# Side-chain swaps in a nanobody against a Zooshikella peptidase-domain protein

The target, from a Zooshikella peptidase S24/S26A/S26B/S26C domain-containing protein: MMQQATTPRFDHSIATRFPQLKQQFIEERVNLHNYIVKHPEATFIIEVSDDYMSAHHLKTGDLLIVDRSLKPAHGDIVVVSHHNQLLIRQLVVKELSAWLCTGSMTTADLAVKEDGIRILGVVTFSLSSKRG

The starting binder, a 120-residue nanobody (VHH): EVQLVESGGGLVQPGGSLRLSCAASGFTISSYDMAWFRQAPGKEREFVAESLRDGIPLYGASVVGRFTMSRDDSKNTVYLQMNSLRAEDTAVYYCAALKSSLWSGEYDYWGQGTLVTVSS

Co-folded model of the target and the binder:
Amino acid sequence: MMQQATTPRFDHSIATRFPQLKQQFIEERVNLHNYIVKHPEATFIIEVSDDYMSAHHLKTGDLLIVDRSLKPAHGDIVVVSHHNQLLIRQLVVKELSAWLCTGSMTTADLAVKEDGIRILGVVTFSLSSKRG
Amino acid sequence: EVQLVESGGGLVQPGGSLRLSCAASGFTISSYDMAWFRQAPGKEREFVAESLRDGIPLYGASVVGRFTMSRDDSKNTVYLQMNSLRAEDTAVYYCAALKSSLWSGEYDYWGQGTLVTVSS
């Protein structure tokens, strides 16, 4: 493949010092929807509206891809219905118990067996805008 | 006998509106998540909207902001208000009910569908 090189504008010595910053060409388009949405009939998207899960790098404005067909497992980030609210938690499975945690010492963990708790689905991707 | 019966489909112009209904019989929807799906010819079935049993609505990305789902447990019926309709919304729309979870099974009940056609 040939690059268009009619008017280069950068110092070659800079390119040598930072070789990890090189242009690459993608020969095949990536269909992001198909990559992210594996089970479209069981998948929904929600927006993060607080920072309780910041220990897991989820912040307000992030979009979460949630797959309801996946069985929740230890370590999964899950969406939970509790008291008419949607919550985002990490599932922590112990030998005799399971808990829904934020990773923050100031937020109480919720027992999975607590009345009114329903795990709705597993978060498979998060999308975070770097510019806005 | 359990039934979900969709109604309200029809022919509408782009930009128009329709309201779909799904009446349940043989069970009480108050303990079920109720959902709408759609399927266009030659395409996979697509999630449209769901009303969780506690009233929280969930929407597919292609319809959020245009469709509104609601439930009336006293009438054992759910609704889908479809606004700003586009040709891409043309499909058979199905109502479904779920009591447990999708990772342990499938939706428990399905309706027979109602056709929505968006065409000029």

The site spanned the target's strand residues T43–I45, S81, Q85, L86 and I117–L120, along with loop residues including E41, R68, K71, P72, H83 and N84. The nanobody met it with all three CDRs and part of its framework. Numbering runs sequentially along each chain and follows no antibody scheme.

All structures and binding effects here were computed rather than measured, and they could be mistaken. Each mutant was made from the best binder so far, the template, and replaced it only by outperforming it.

## E50I+L58F+L102S

In CDR2, E50 formed a salt bridge with the target's R68 and L58 lay against its F44, while L102 in CDR3 touched the target's A42 and R68. In simulations, the triple mutant bound far less favorably than the template. It could not be placed reliably on the target. A charge was removed, one leucine enlarged and another made small and polar, so the blame could not be apportioned.

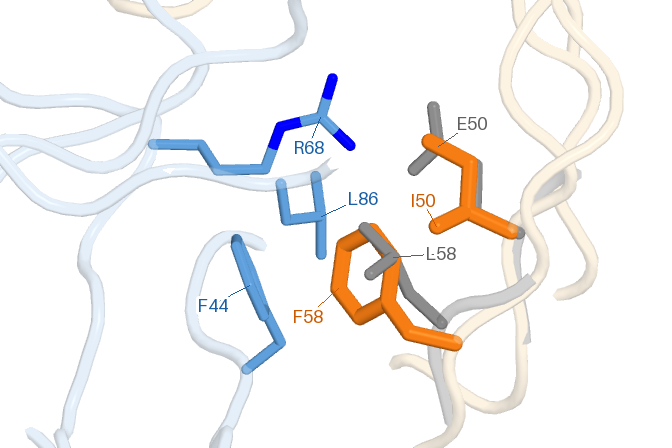
L58F and E50I overlaid on the template's pose near target F44, R68 and L86, with old side chains gray, new ones orange and target residues blue. Dashes in these pictures mark polar contacts in a single prediction; some don't hold up in repeat predictions, and the text doesn't count them.

## L52V

L52 in CDR2 made a hydrophobic contact with the target's L120. The swap to valine greatly weakened predicted binding, and no dependable pose emerged. Valine is shorter and branches closer to the backbone, so it may have been unable to fill the same space.

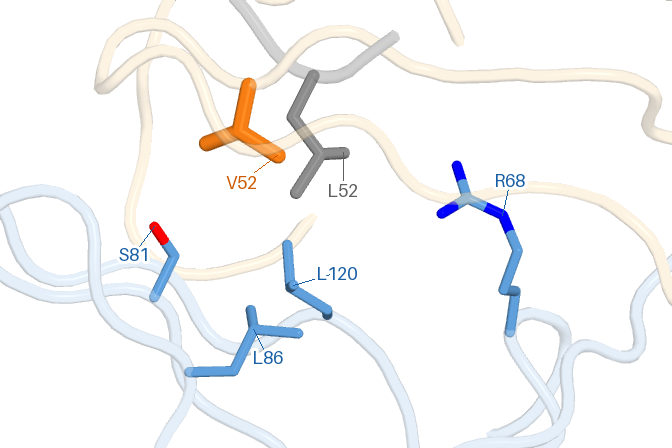
L52V with target R68, S81, L86 and L120.

## D54Y

D54 in CDR2 hydrogen-bonded to the target's S81 and rested against its N84. Tyrosine here seemed to help modelled binding a great deal, and the mutant became the template.

Y54 gave up the hydrogen bond but lay against both H83 and N84 of the target. A broad ring probably covered this loop better than a short carboxylate, which is also costly to strip of water. In CDR3, W103 gained a hydrogen bond to the backbone of target L70.

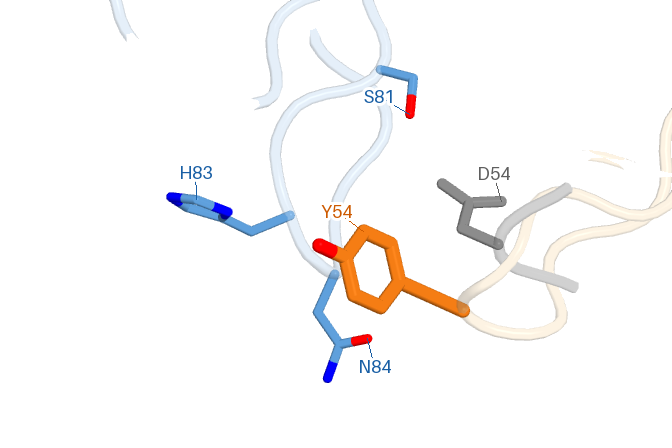
D54Y with target S81, H83 and N84.

## G105F

G105 in CDR3 had no lasting contact with the target. With phenylalanine in place, predicted binding fell sharply. The ring only grazed the target's R68, and although the binder's L102 picked up target I117, W103 lost its hydrogen bond to target L70. Glycine may have allowed a loop shape that a bulky residue disturbed.

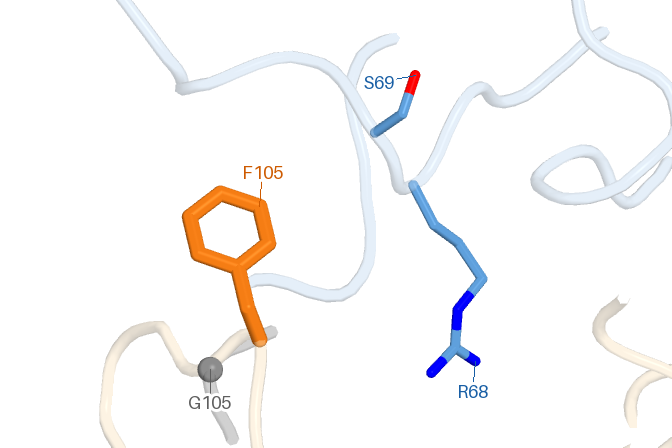
G105F with target R68 and S69.

## I56M

I56 in CDR2 sat against the target's Q85 and L86. Computed binding went down with methionine. M56 kept the contact with L86 but lost Q85, suggesting that a compact, branched side chain fitted this strand better than a slender, flexible one.

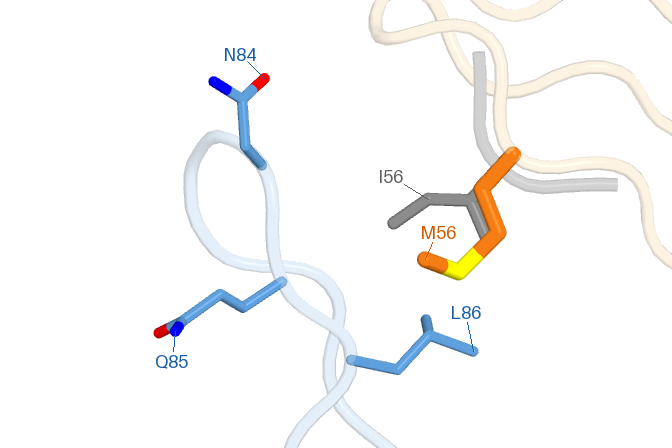
I56M with target N84, Q85 and L86.

## D33V+Y54R+L102Y

D33 in CDR1 formed a salt bridge with the target's R118, and Y54 covered its H83 and N84. In this template, L102 touched target V112 and I119 and made a backbone-to-backbone hydrogen bond with I119.

The simulated mutant bound far less favorably, with no credible placement on the target. Removing an acid and adding an arginine could have been costly beside a positively charged patch, but the swaps were not tested separately.

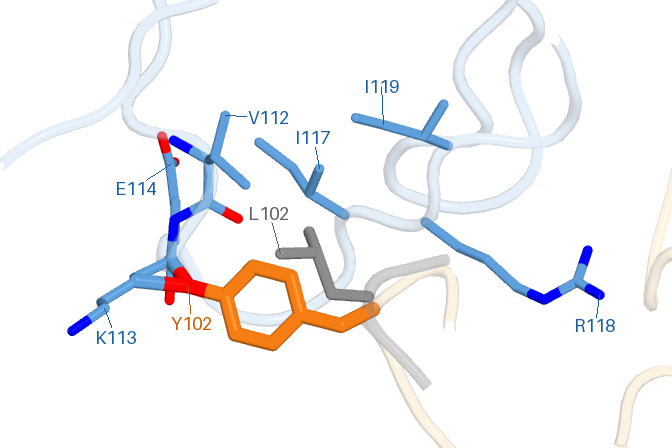
L102Y with target V112, K113, E114, I117, R118 and I119.

## E50F

The binder's E50 now paired with both R68 and R118 of the target. Phenylalanine there severely weakened predicted binding and left the pose undetermined. The likely cost was that the arginines lost their countercharge and had to accommodate a large neutral ring.

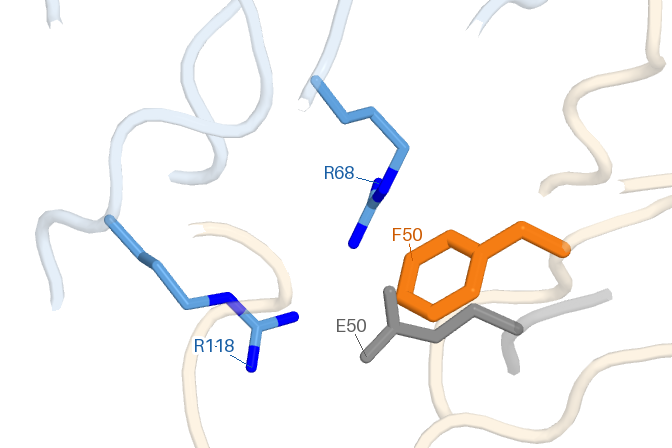
E50F with target R68 and R118.

## Y59D

Y59 in CDR2 only brushed the target's T43, F44 and I45. Aspartate seemed to hurt modelled binding badly. D59 brushed the same residues, while the binder's L58 gained target L120 and L102 lost its side-chain contact with target I119. The local contacts did not explain so large an effect; perhaps the tyrosine supported the nanobody's own structure.

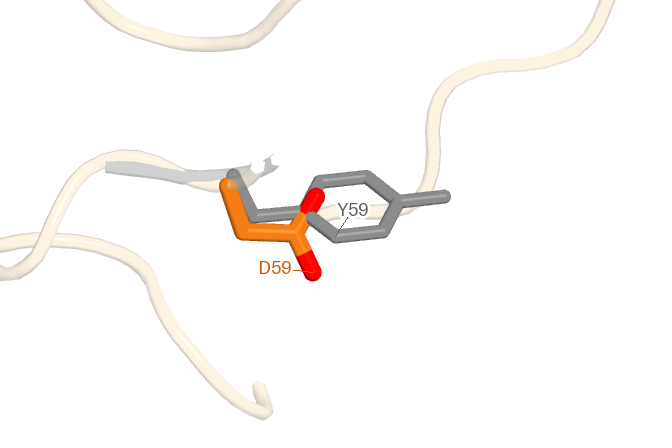
Y59D, with no target residue near enough to be drawn.

## S104Y

S104 in CDR3 made no persistent contact with the target. With tyrosine in place, predicted binding dropped steeply. Y104 reached the target's R68 and S69, but the binder's L102 lost both its packing and its backbone hydrogen bond with target I119. The ring apparently made its contacts at the price of displacing CDR3 from that strand.

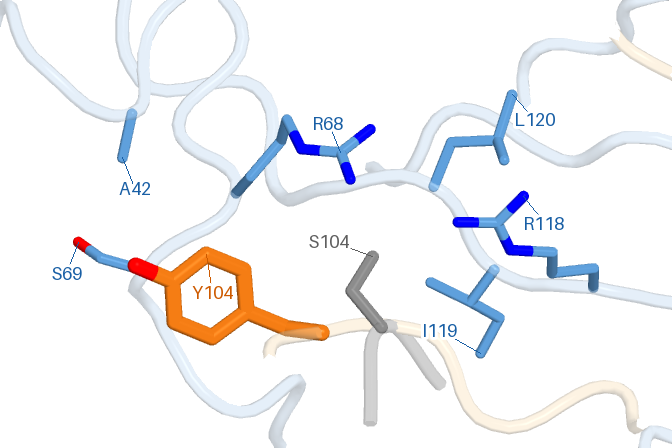
S104Y with target A42, R68, S69, R118, I119 and L120.

## P57I+W103Y+S104T

Neither P57 in CDR2 nor S104 in CDR3 engaged the target steadily. W103 lay against the target's L70, K71, P72 and I119 and hydrogen-bonded to the L70 backbone. Computed binding went up with the three swaps, and all were carried into the new template.

I57 still had no steady partner, and Y103 kept K71, P72 and I119 while letting go of L70. T104 hydrogen-bonded to the target's R118 and to the backbone of I119 and L120, including a backbone-to-backbone bond with I119. Elsewhere, the binder's I56 gained target N84 and A61 gained target I45, while L102 lost its side-chain contact with I119.

Threonine favors extended backbones and carries a hydroxyl, both of which suit the edge of a strand. That offered a plausible explanation, but no mutant isolated any of these swaps.

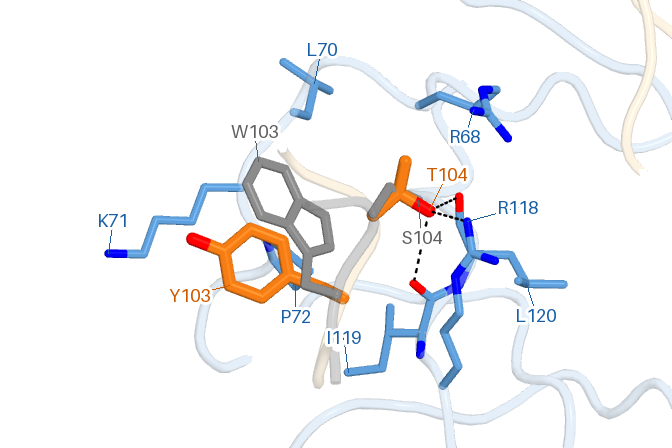
W103Y and S104T with target R68, L70, K71, P72, R118, I119 and L120.

## L58F

The binder's L58 was nestled against the target's F44 and L120. In simulations, the phenylalanine mutant bound far less favorably than the template and could not be docked with any certainty. The space probably had no room for a rigid ring. This swap might also have contributed to the result for E50I+L58F+L102S.

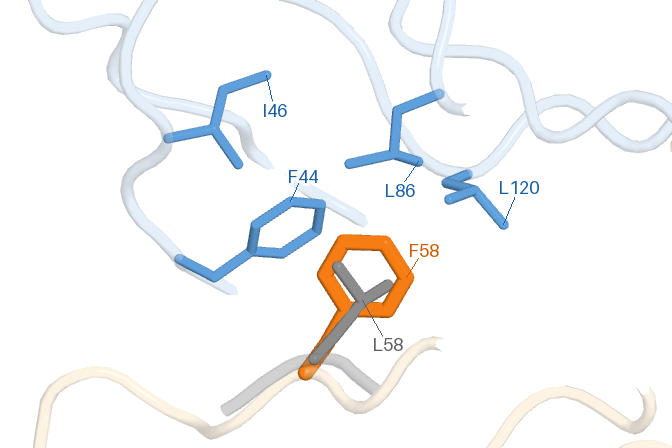
L58F with target F44, I46, L86 and L120.

## Y54D

The binder's Y54 still covered the target's H83 and N84. Restoring the original aspartate greatly weakened predicted binding. D54 recovered its hydrogen bond to target S81, but Y103 lost target I119, and T104 lost its bond to R118 and its backbone pairing with I119. Tyrosine was thus preferred in both backgrounds, possibly because anchoring CDR2 also helped seat CDR3.

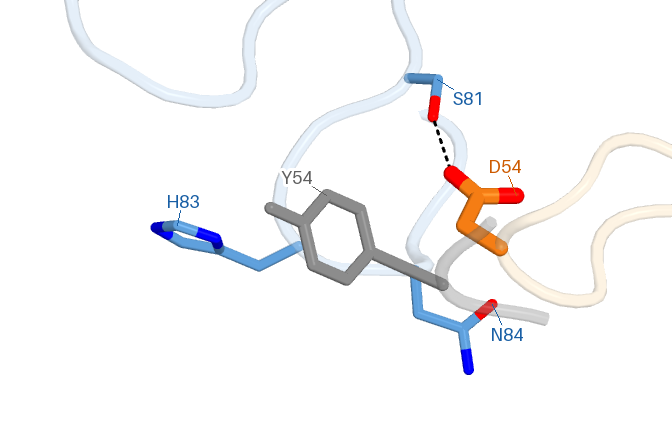
Y54D with target S81, H83 and N84.

## Y103G

Y103 in CDR3 rested against the target's K71, P72 and I119. Removing its side chain seemed to hurt modelled binding. G103 had no stable contact, L102 and T104 both lost their backbone pairing with target I119, and T104 also released R118. A new hydrogen bond from the binder's S101 to the backbone of target I117 did not compensate. The ring probably steadied the loop as well as burying surface.

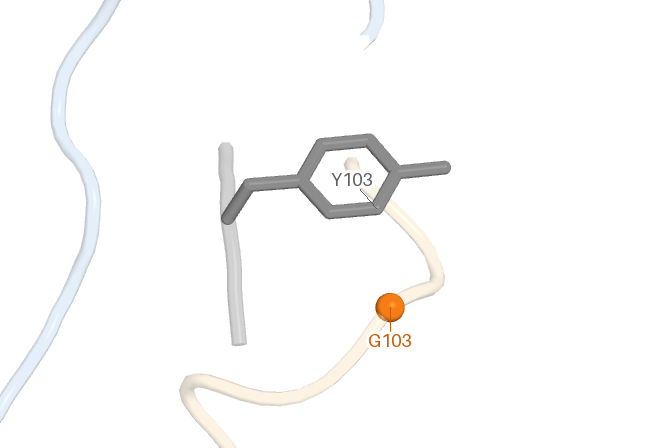
Y103G, with the template overlaid on the mutant's pose and no target residue near enough to be drawn.

## L52I

L52 in CDR2 remained in contact with the target's L120. With isoleucine in place, predicted binding fell. I52 still touched L120, but the binder's T104 lost its hydrogen bond to that residue's backbone. Isoleucine matches leucine in size yet branches at the β-carbon as valine does, so both swaps at this position suggested a need for leucine's particular shape.

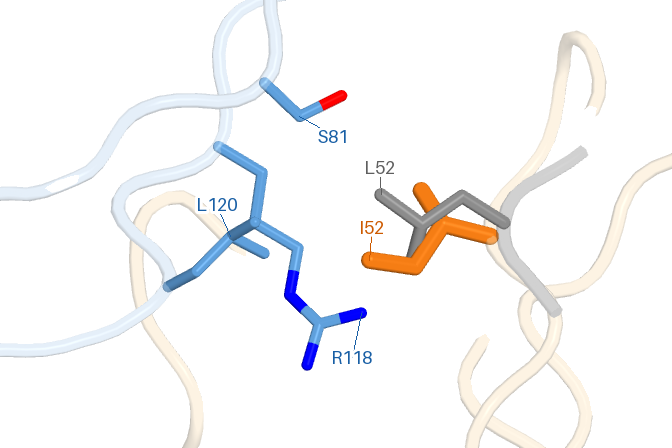
L52I with target S81, R118 and L120.

## E50Y+L98F+T104N

All three binder residues met the target's R118: E50 through a salt bridge, L98 in CDR3 through packing and T104 through a hydrogen bond. E50 also paired with target R68, and T104 with the backbone of I119 and L120.

Computed binding went down sharply, and the mutant had no trustworthy pose. Lost charge, crowding around R118 and altered hydrogen-bond geometry could each have contributed.

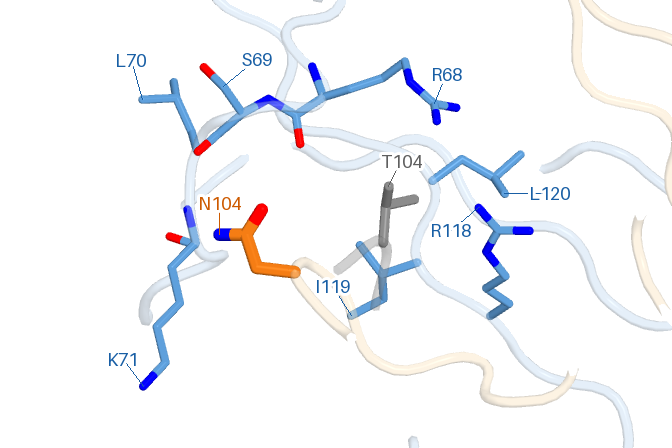
T104N overlaid on the template's pose, with target R68, S69, L70, K71, R118, I119 and L120.

## D33Q+S101Y+T104Y

The binder's D33 was salt-bridged to the target's R118, S101 skimmed I117 and R118, and T104 was hydrogen-bonded along R118–L120. The simulated mutant bound far less favorably, and its position on the target was unresolved. Tyrosine at 104 had already fared poorly in an earlier template, but neutralizing D33 or enlarging S101 might have mattered as much.

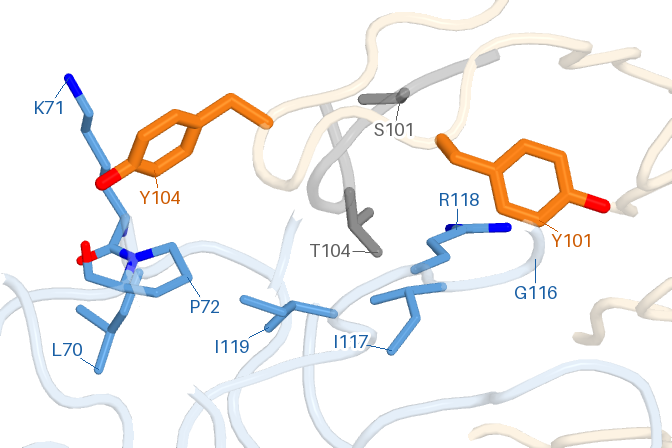
T104Y and S101Y overlaid on the template's pose, with target L70, K71, P72 and G116–I119.

## L98N

L98 in CDR3 leaned against the target's R118. Asparagine strongly weakened predicted binding. N98 hardly reached the arginine, and T104 lost its bond to R118 and its backbone pairing with target I119, although the binder's L102 gained target I117. Arginine has a long aliphatic stem, and leucine may have braced it where the binder's polar groups could engage it.

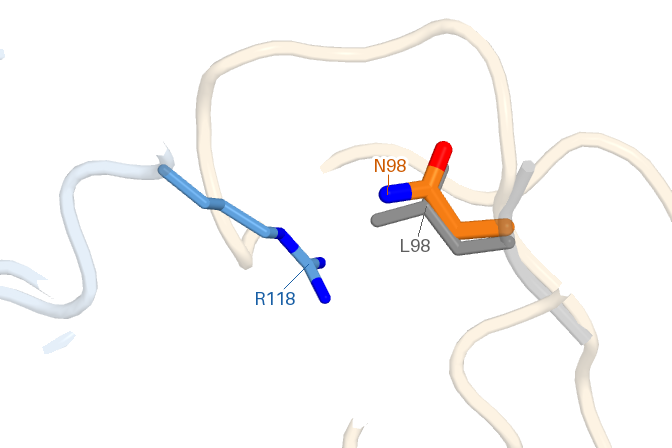
L98N with target R118.

## E50Y

The binder's E50 bridged the target's R68 and R118. Tyrosine alone seemed to hurt modelled binding severely, yielding no convincing pose. Its hydroxyl apparently could not stand in for a carboxylate. Every replacement tried here was neutral and largely hydrophobic, consistent with a need for the charge, though the rings added bulk as well.

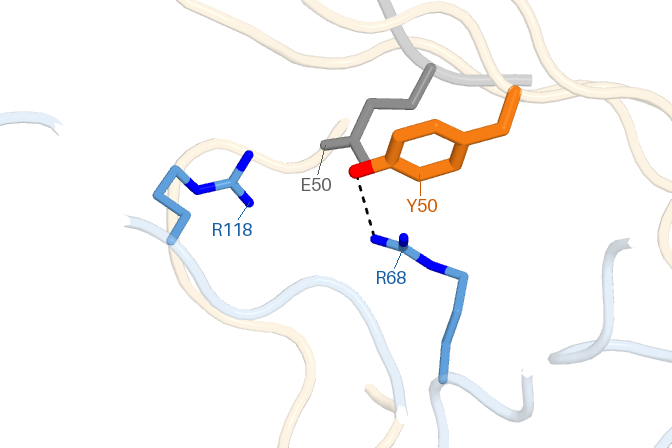
E50Y with target R68 and R118.

## What the target wants from a binder

The best design carried D54Y+P57I+W103Y+S104T. It had a confidently modelled interface and was predicted to bind far better than the starting nanobody.

Its sequence: EVQLVESGGGLVQPGGSLRLSCAASGFTISSYDMAWFRQAPGKEREFVAESLRYGIILYGASVVGRFTMSRDDSKNTVYLQMNSLRAEDTAVYYCAALKSSLYTGEYDYWGQGTLVTVSS

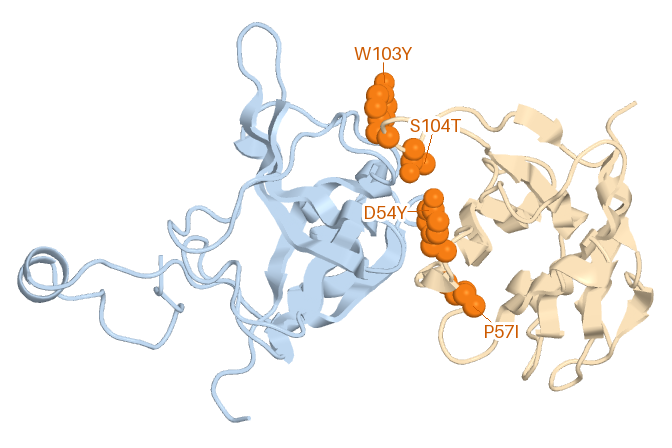
The whole final complex, with the target pale blue, the binder pale orange and side chains that differ from the start as orange spheres.

The predictions favored acidic residues facing the target's arginines: binder E50 against R68 and R118, and D33 against R118, though D33 was only ever changed alongside other residues. A hydrophobic L98 beside R118 was preferred to a polar amide.

In CDR2, they favored closely fitted aliphatic side chains, with L52 against target L120, L58 against F44 and L120, and I56 along N84–L86. An aromatic Y54 over the target's H83 and N84 gave the clearest predicted gain from a single swap.

In CDR3, they favored backbone pairing of L102 and T104 with target I119, an aromatic residue at 103 against K71 and P72, and a small hydroxyl-bearing residue at 104. Whether I57 contributed anything remained unknown.

The predictions argued against replacing the acid at 50 with a ring, β-branching at 52, methionine at 56, aspartate at 54 or 59, glycine at 103, and rings at 58, 104 or 105. New contacts were generally a poor trade when they loosened CDR3's hold on the target's I117–L120 strand.